Designing a nanobody against a STAS domain protein

The target is a STAS domain-containing protein from Jatrophihabitans, possibly a single domain of it: MAASAPHEHRPAEAVPFVGVEVATLSADHLRASLRVTGTVLPSSAPMLTSVLRTHLASGRRYLRVDLAAASVTDPEVIQTLVAARRSVSALGGMLVFDNAGPRVVDAIRRATLYVRADQLTSAS

The binder is a nanobody, which starts as: QVQLQESGGGLVQAGDSLRLSCTTSGSTSSLYIRGWFRQAPGEEREFGASISSDGSTDYADSVKGRFTISRDNAKNTVYLQMNSLKAEDTAVYYCAAGYGLFGGSESDYNYWGQGTQVTVSS

Folding the sequences together gives this model.
């Protein structure tokens, strides 16, 4: 046996037991990187939202969520991601989704154009 | 599709209590935030109260201590208990639901009810 793994490695912190896992890969006082694993259904989307809210409550403002191991295709789930991004932006932060599928990328692109227009109206 | 229906509005005297209800139907499992807004004649619609899926609540300063938001998940219903009503509380009250994280802004909400009138006479 190579001596490569005498330790058991715990996975990054995750929300257990719902068929979808959200793991914190790294975090400091301002930033967090997360990974979502599994198929995100409408019933599991509020859990992801709650995890994001917990990081924001801890003072973090720059969140990166890796979707490479996730399936996000349900329109209601995509709306949840777009809304979360808007909420983080309203706090002066940034929420980025890495390895997002084309439906998520398109929805974020469309919503980004809307956020610029909305910023103009909020000044009045 | 999500539909919201308010009920419980009416005419009351200052100092009275009133409870509003908002029943939600349709695809409700992905919703994170529920709230109440109100609009007095000639004014912009303003935030009243919100409740998240994890039970966190928030209130506008003007109603804090007098209004309580709560929910009954089995009935898909959110309530606004309004105590110590004042003439200034006269407004159309709108129930809303959405996917935003915090609930204090209209942009957090994706679905809106038709509104229910509350009139507080002095």
């Amino acid at each position: 046996m190579a001596a490569s793994a005498p330790h058991e490695h715990r996975p990054a912190e995750a929300v257990p037991f719902v068929g979808v896992e959200v793991a914190t890969l790294s975090a400091d006082h301002l930033r967090a990187s997360l990974r979502v694993t599994g198929t995100v259904l409408p019933s599991s989307a509020p859990m992801l939202t709650s995890v994001l809210r917990t990081h924001l409550a801890s003072g973090r403002r720059y969140l990166r969520v890796d979707l490479a191991a996730a399936s996000v295709t349900d329109p209601e789930v995509i709306q949840t991601l777009v809304a979360a991004r808007r909420s983080v932006s309203a706090l002066g932060g940034m929420l980025v989704f890495d390895n997002a599928g084309p439906r998520v990328v398109d929805a974020i692109r469309r919503a980004t154009l809307y956020v610029r227009a909305d910023q103009l109206t909020s000044a009045s | 599709q999500v539909q919201l229906q308010e009920s419980g509005g009416g005419l009351v005297q200052a100092g009275d209590s009133l409870r509003l209800s908002c029943t939600t139907s349709g695809s409700t499992s992905s919703l994170y935030i529920r709230g109440w807004f109100r609009q007095a004649p000639g004014e912009e619609r303003e935030f009243g109260a919100s409740i998240s899926s994890d039970g966190s609540t928030d209130y506008a300063d003007s109603v804090k201590g007098r209004f309580t938001i709560s929910r009954d998940n089995a009935k898909n219903t959110v309530y606004l208990q309004m105590n110590s009503l004042k003439a200034e509380d006269t407004a159309v009250y709108y129930c809303a639901a959405g996917y935003g994280l915090f609930g204090g802004s209209e942009s957090d909400y994706n679905y809106w009810g038709q509104g229910t009138q509350v009139t507080v006479s002095s």

The site lies on target helices, drawing on residues from P42 to L56 and from E76 to L91. At the outset, the binder's CDR1 loop meets the target around P42, P46, S50 and E76, while CDR3 lies against Q79, T80, A84, S87 and L91. Both loops reach target T49 and R53. Residues are numbered sequentially along each chain, not by an antibody scheme.

All structures and outcomes here are model predictions, and experiments might show something different. Each mutant is compared with the parent sequence, meaning the best design so far.

What happens with Y32K, in CDR1? The modelled interface deteriorates sharply. The parent's tyrosine packs against target P46, T49, S50 and R53, whereas the lysine mutant has no reliable predicted binding mode. A thin, flexible chain probably cannot replace the broad ring, and its positive charge may also sit poorly beside R53.

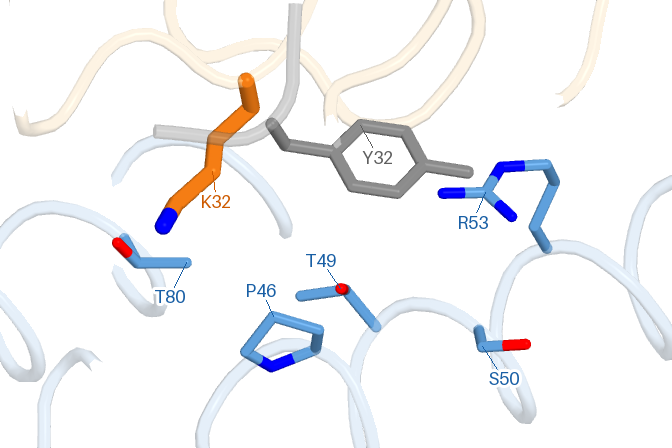
Y32K beside target P46, T49, S50, R53 and T80, with the old side chain gray, the new one orange and target residues blue. The close-ups each come from a single predicted structure, whose polar contacts are dashed; the text follows the consensus of the predictions, so the two can differ.

How does S105R fare in CDR3? It ranks about level with the parent sequence, which stays in place. The serine has no consistent contact with the target, and the arginine only grazes target S87 and A90. Binder L101 picks up packing against target L52, without evident benefit.

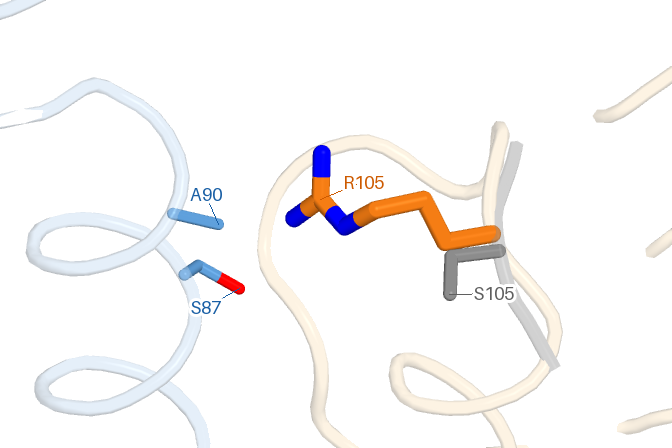
S105R with target S87 and A90.

What does S30R do to CDR1? It is predicted to be tolerated but brings no gain, so it is not kept. The serine packs against target P42 and hydrogen-bonds to E76, while the arginine finds no lasting partner. Its neighbours rearrange: binder S29 leaves target S43 and bonds to E76, L31 settles against target P42 and P46, and Y32 loses P46 and T49. These exchanges may roughly cancel.

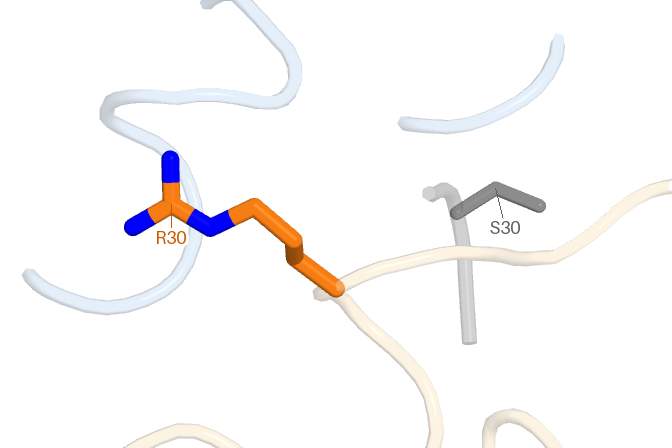
S30R with the old binder laid onto the new pose, where no target residue is near enough to draw.

What about S30G+S53N, changing CDR1 and CDR2 together? The modelled interface improves, and this mutant becomes the parent sequence. Glycine gives up the packing on target P42 but still bonds to E76, using its backbone. Binder N53 just brushes target P46, as the serine did. Elsewhere, binder Y32 trades packing on target S50 for hydrogen bonds to S50 and R53, and binder D54 gains a salt bridge with target R53. These polar links may explain the gain, but neither mutation can be credited alone.

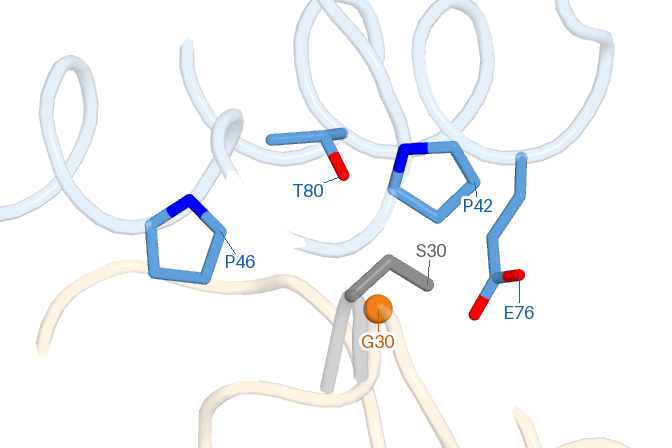
S30G with target P42, P46, E76 and T80.

Where does Y99T, in CDR3, leave the design? It ranks far worse. The tyrosine lies against target E76, Q79 and T80 and hydrogen-bonds to E76 and Q79, but with threonine no convincing complex is predicted. Threonine still offers a hydroxyl, so the likely shortfall is the reach and flat surface of the ring.

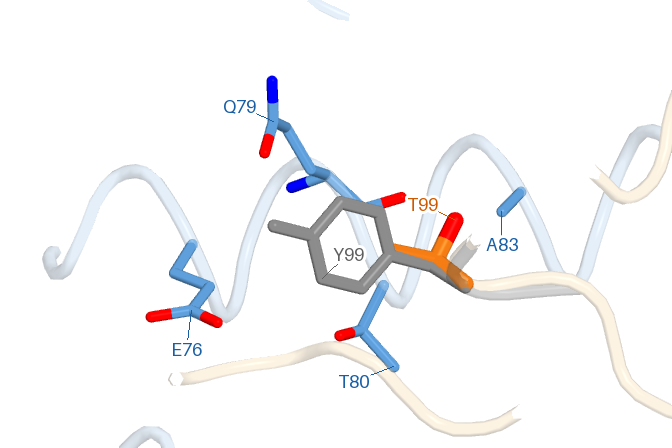
The Y99T mutant laid onto the parent's pose, with target E76, Q79, T80 and A83.

What follows from L101F, in the same loop? This mutation is predicted to be severely damaging. The leucine nestles among target T49, R53, A84 and S87, while its backbone hydrogen-bonds to R53 and S87. With phenylalanine, the binder's placement becomes uncertain. Both residues are hydrophobic, which suggests that the larger, rigid ring is the wrong shape for this space.

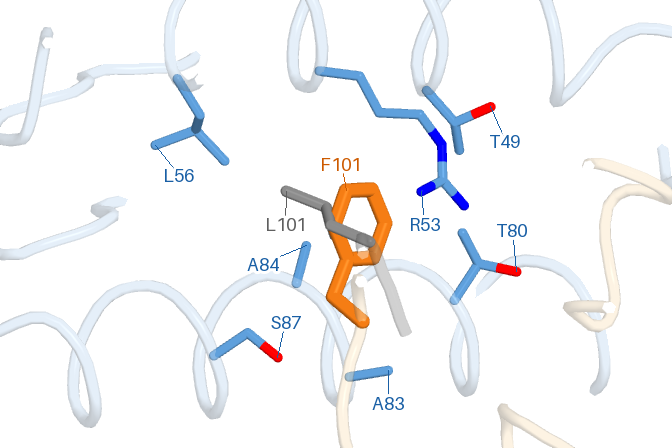
L101F among target T49, R53, L56, T80, A83, A84 and S87.

And G100H, one position earlier? The modelled interface deteriorates greatly. The glycine makes only glancing contact with target A83 and S87, yet the histidine mutant cannot be placed with confidence. There may be no room for a side chain against this helix, or the loop may need a backbone shape that glycine adopts easily. A residue can matter while touching very little.

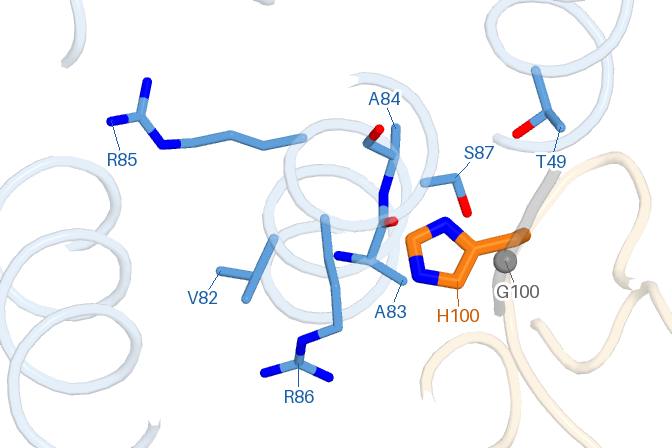
The G100H mutant laid onto the parent's pose, with target T49 and V82 through S87.

What is the effect of S52T, in CDR2? The ranking hardly moves, and the parent sequence stands. Serine and threonine both merely skim target R53. The mutant loses the hydrogen bond from binder Y32 to target S50 and the salt bridge from binder D54 to target R53, so those particular links appear dispensable.

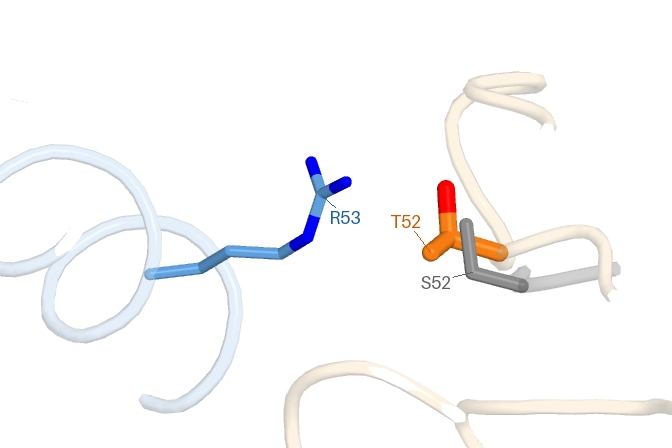
S52T beside target R53.

How does S56R, also in CDR2, compare? It ranks better and becomes the parent sequence. The serine hydrogen-bonds to target R53, whereas the arginine packs against R53 and reaches on to bond with target T54. That brings like charges close together, but arginines can lie alongside one another, and the added contact may outweigh the repulsion.

The surrounding contacts shift too. Binder Y32 exchanges its hydrogen bonds to target S50 and R53 for packing on S50, and binder N53 now rests on target P46. Binder D54 gives up its salt bridge and bonds to target S50.

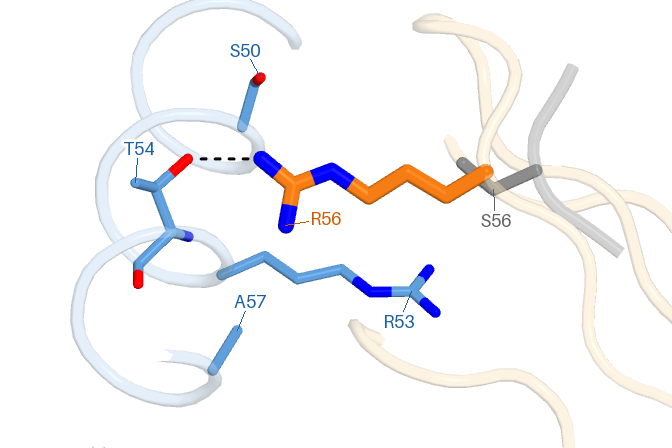
S56R with target S50, R53, T54 and A57.

What if that position changes again, with R56Q? The modelled interface deteriorates, so the arginine stays. Glutamine still packs against target R53 and removes the like-charge pairing, but it loses the hydrogen bond to target T54. Serine lacks that bond too, suggesting that reaching T54 is worth more than avoiding repulsion.

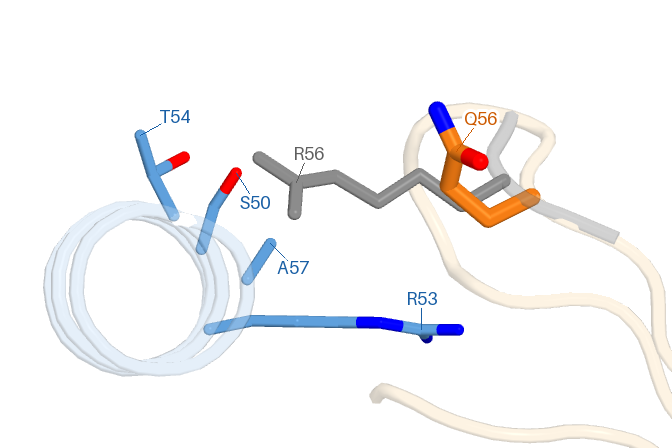
R56Q with target S50, R53, T54 and A57.

What does S105R do in this newer parent? Again it is predicted to be tolerated, without an advantage that would carry it forward. Unlike the serine, which has no stable partner, the arginine packs on target A90, but binder F102 loses its packing against target S87. One contact seems simply to replace another.

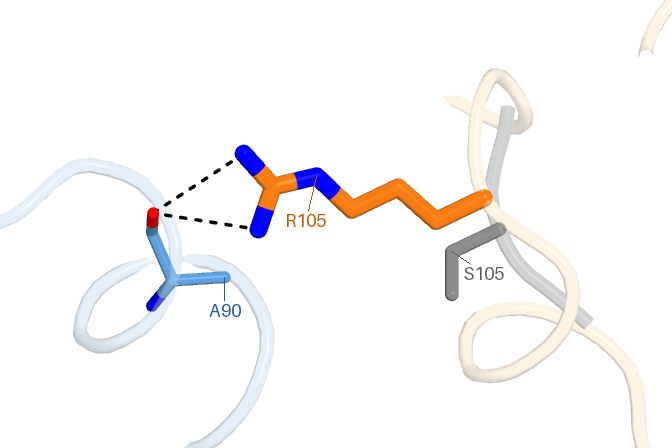
S105R beside target A90.

How about S107D, further along CDR3? This mutant ranks much the same as the parent sequence and is left aside. The serine's backbone hydrogen-bonds to target R86, while the aspartate is only in faint contact with it. An acid near an arginine might be expected to form a salt bridge, but none appears.

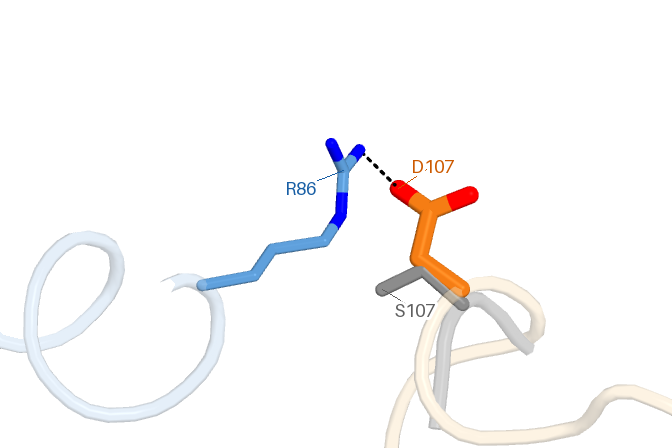
S107D beside target R86.

Back in CDR1, what comes of L31Q? It ranks worse. The leucine only lightly touches target P46 and E76, whereas glutamine packs against P42 and P46. However, binder S29 loses target S43, the G30 backbone loses its bond to target E76, and Y32 loses target P46. The glutamine seems to gain its contacts at the expense of the surrounding loop.

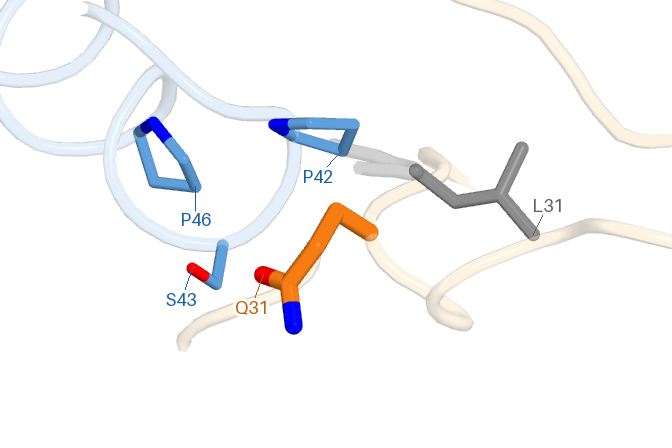
L31Q with target P42, S43 and P46.

What does D54L mean for CDR2? The modelled interface deteriorates drastically. The parent's aspartate hydrogen-bonds to target S50, and the leucine mutant yields no trustworthy binding arrangement. Leucine is of broadly similar size, but its side chain cannot make that bond. It also removes a negative charge that may help offset binder R56 and target R53.

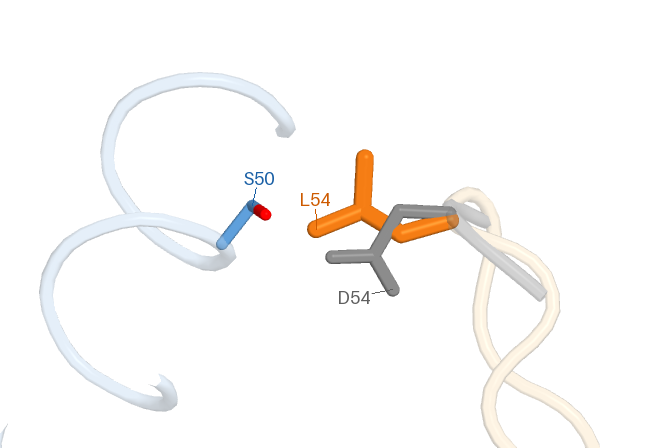
The D54L mutant laid onto the parent's pose, with target S50.

How does L101Y turn out? The prediction is that it is highly damaging. Leucine's packing on target T49, A84 and S87 and its backbone bonds to R53 and S87 give way to a complex with no dependable pose. Tyrosine behaves like phenylalanine, strengthening the inference that an aromatic ring does not fit here.

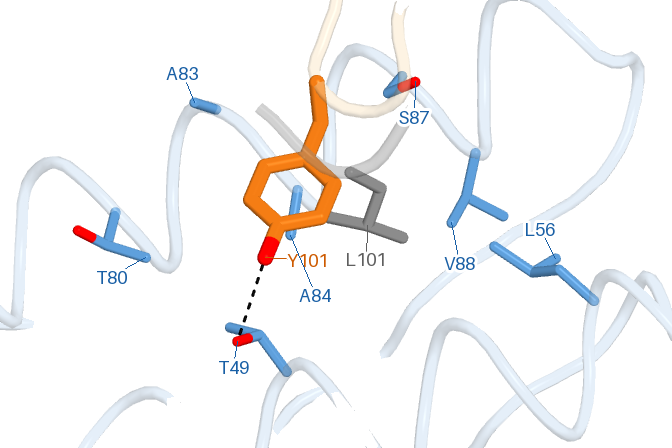
L101Y among target T49, L56, T80, A83, A84, S87 and V88.

And L101I? It is predicted to be advantageous, and the mutant takes over as the parent sequence. Isoleucine keeps leucine's packing and backbone bonds while adding packing against target R53 and L56. Binder R56 also gains hydrogen bonds to the side chain and backbone of target S50, although binder F102 loses target S87. Isoleucine has the same volume as leucine but branches closer to the backbone, so the benefit probably comes from shape.

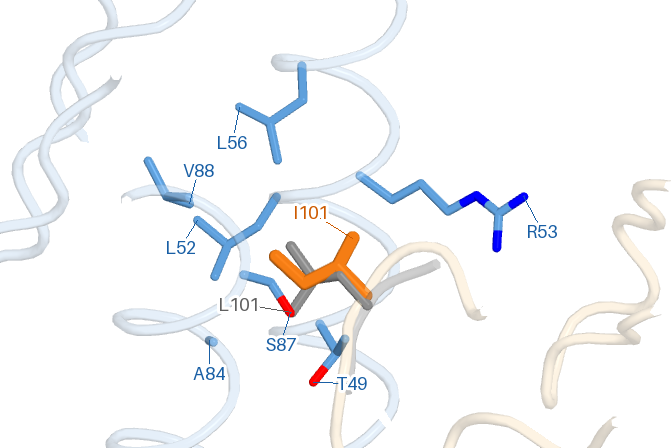
L101I among target T49, L52, R53, L56, A84, S87 and V88.

What happens to the design with D58M, in CDR2? It ranks much worse. The aspartate forms a salt bridge with target R53, which neutral methionine cannot make, and the mutant has no well-defined position on the target. With binder R56 also close to R53, this negative charge may be what makes the cluster workable.

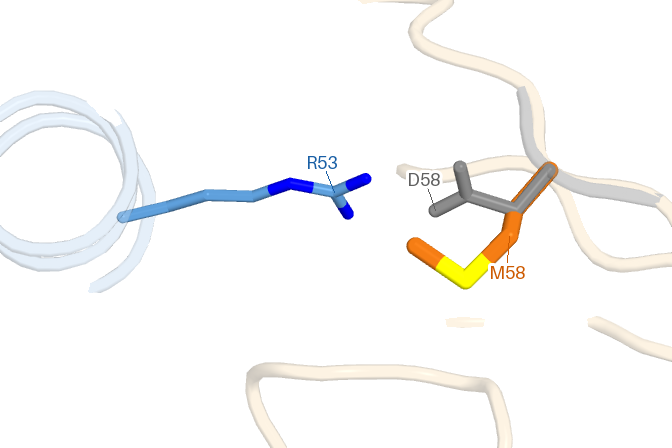
The D58M mutant laid onto the parent's pose, with target R53.

What is the result of Y32L? The modelled interface deteriorates severely. Tyrosine spans target P46, T49, S50 and R53, while the leucine mutant finds no credible predicted fit. Since both charged lysine and hydrophobic leucine fare badly, the likeliest explanation is the loss of tyrosine itself, with its broad ring and polar tip.

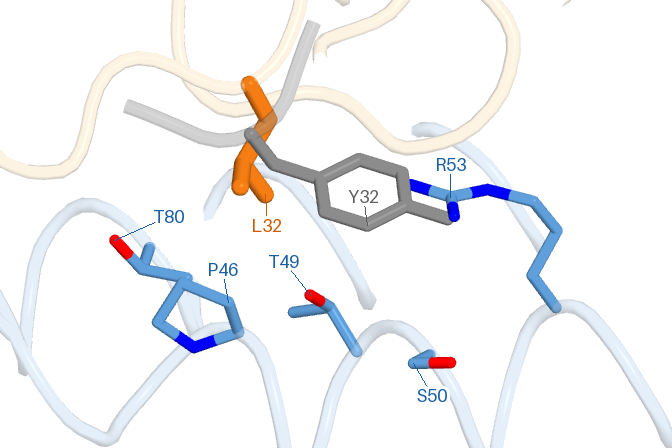
Y32L with target P46, T49, S50, R53 and T80.

The best design overall carries S30G+S53N+S56R+L101I. It ranks far better than the starting nanobody, and its interface is predicted with confidence. Its sequence is: QVQLQESGGGLVQAGDSLRLSCTTSGSTSGLYIRGWFRQAPGEEREFGASISNDGRTDYADSVKGRFTISRDNAKNTVYLQMNSLKAEDTAVYYCAAGYGIFGGSESDYNYWGQGTQVTVSS

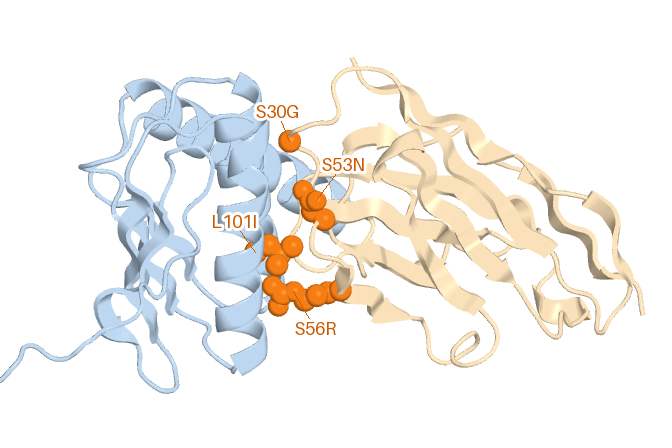
The whole final complex, with the target pale blue, the binder pale orange and side chains that differ from the start as orange spheres.

So what does this target want from a binder? In CDR3, the predictions favor a compact, branched hydrophobic residue at 101, with isoleucine ahead of leucine, packing among target T49, R53, L56, A84 and S87. Next to it they favor glycine at 100 and tyrosine at 99, the latter covering target E76, Q79 and T80. Binder F102 packs on target R53, L56 and L91, and D108 bonds to target S87, though neither is tested by mutation. In CDR1, the predictions favor tyrosine at 32, lying across target P46, T49, S50 and R53.

In CDR2 they favor a polar network: binder D54 bonding to target S50, binder R56 reaching target S50 and T54, and binder D58 pairing with target R53. Binder G30 and N53 are supported only as a pair, and the changes tried at binder 52, 105 and 107 make little difference.

The predictions argue against aromatic rings at 101, bulk at 100, non-aromatic replacements for the tyrosines at 32 and 99, hydrophobic replacements for the aspartates at 54 and 58, and glutamine at 31 or 56.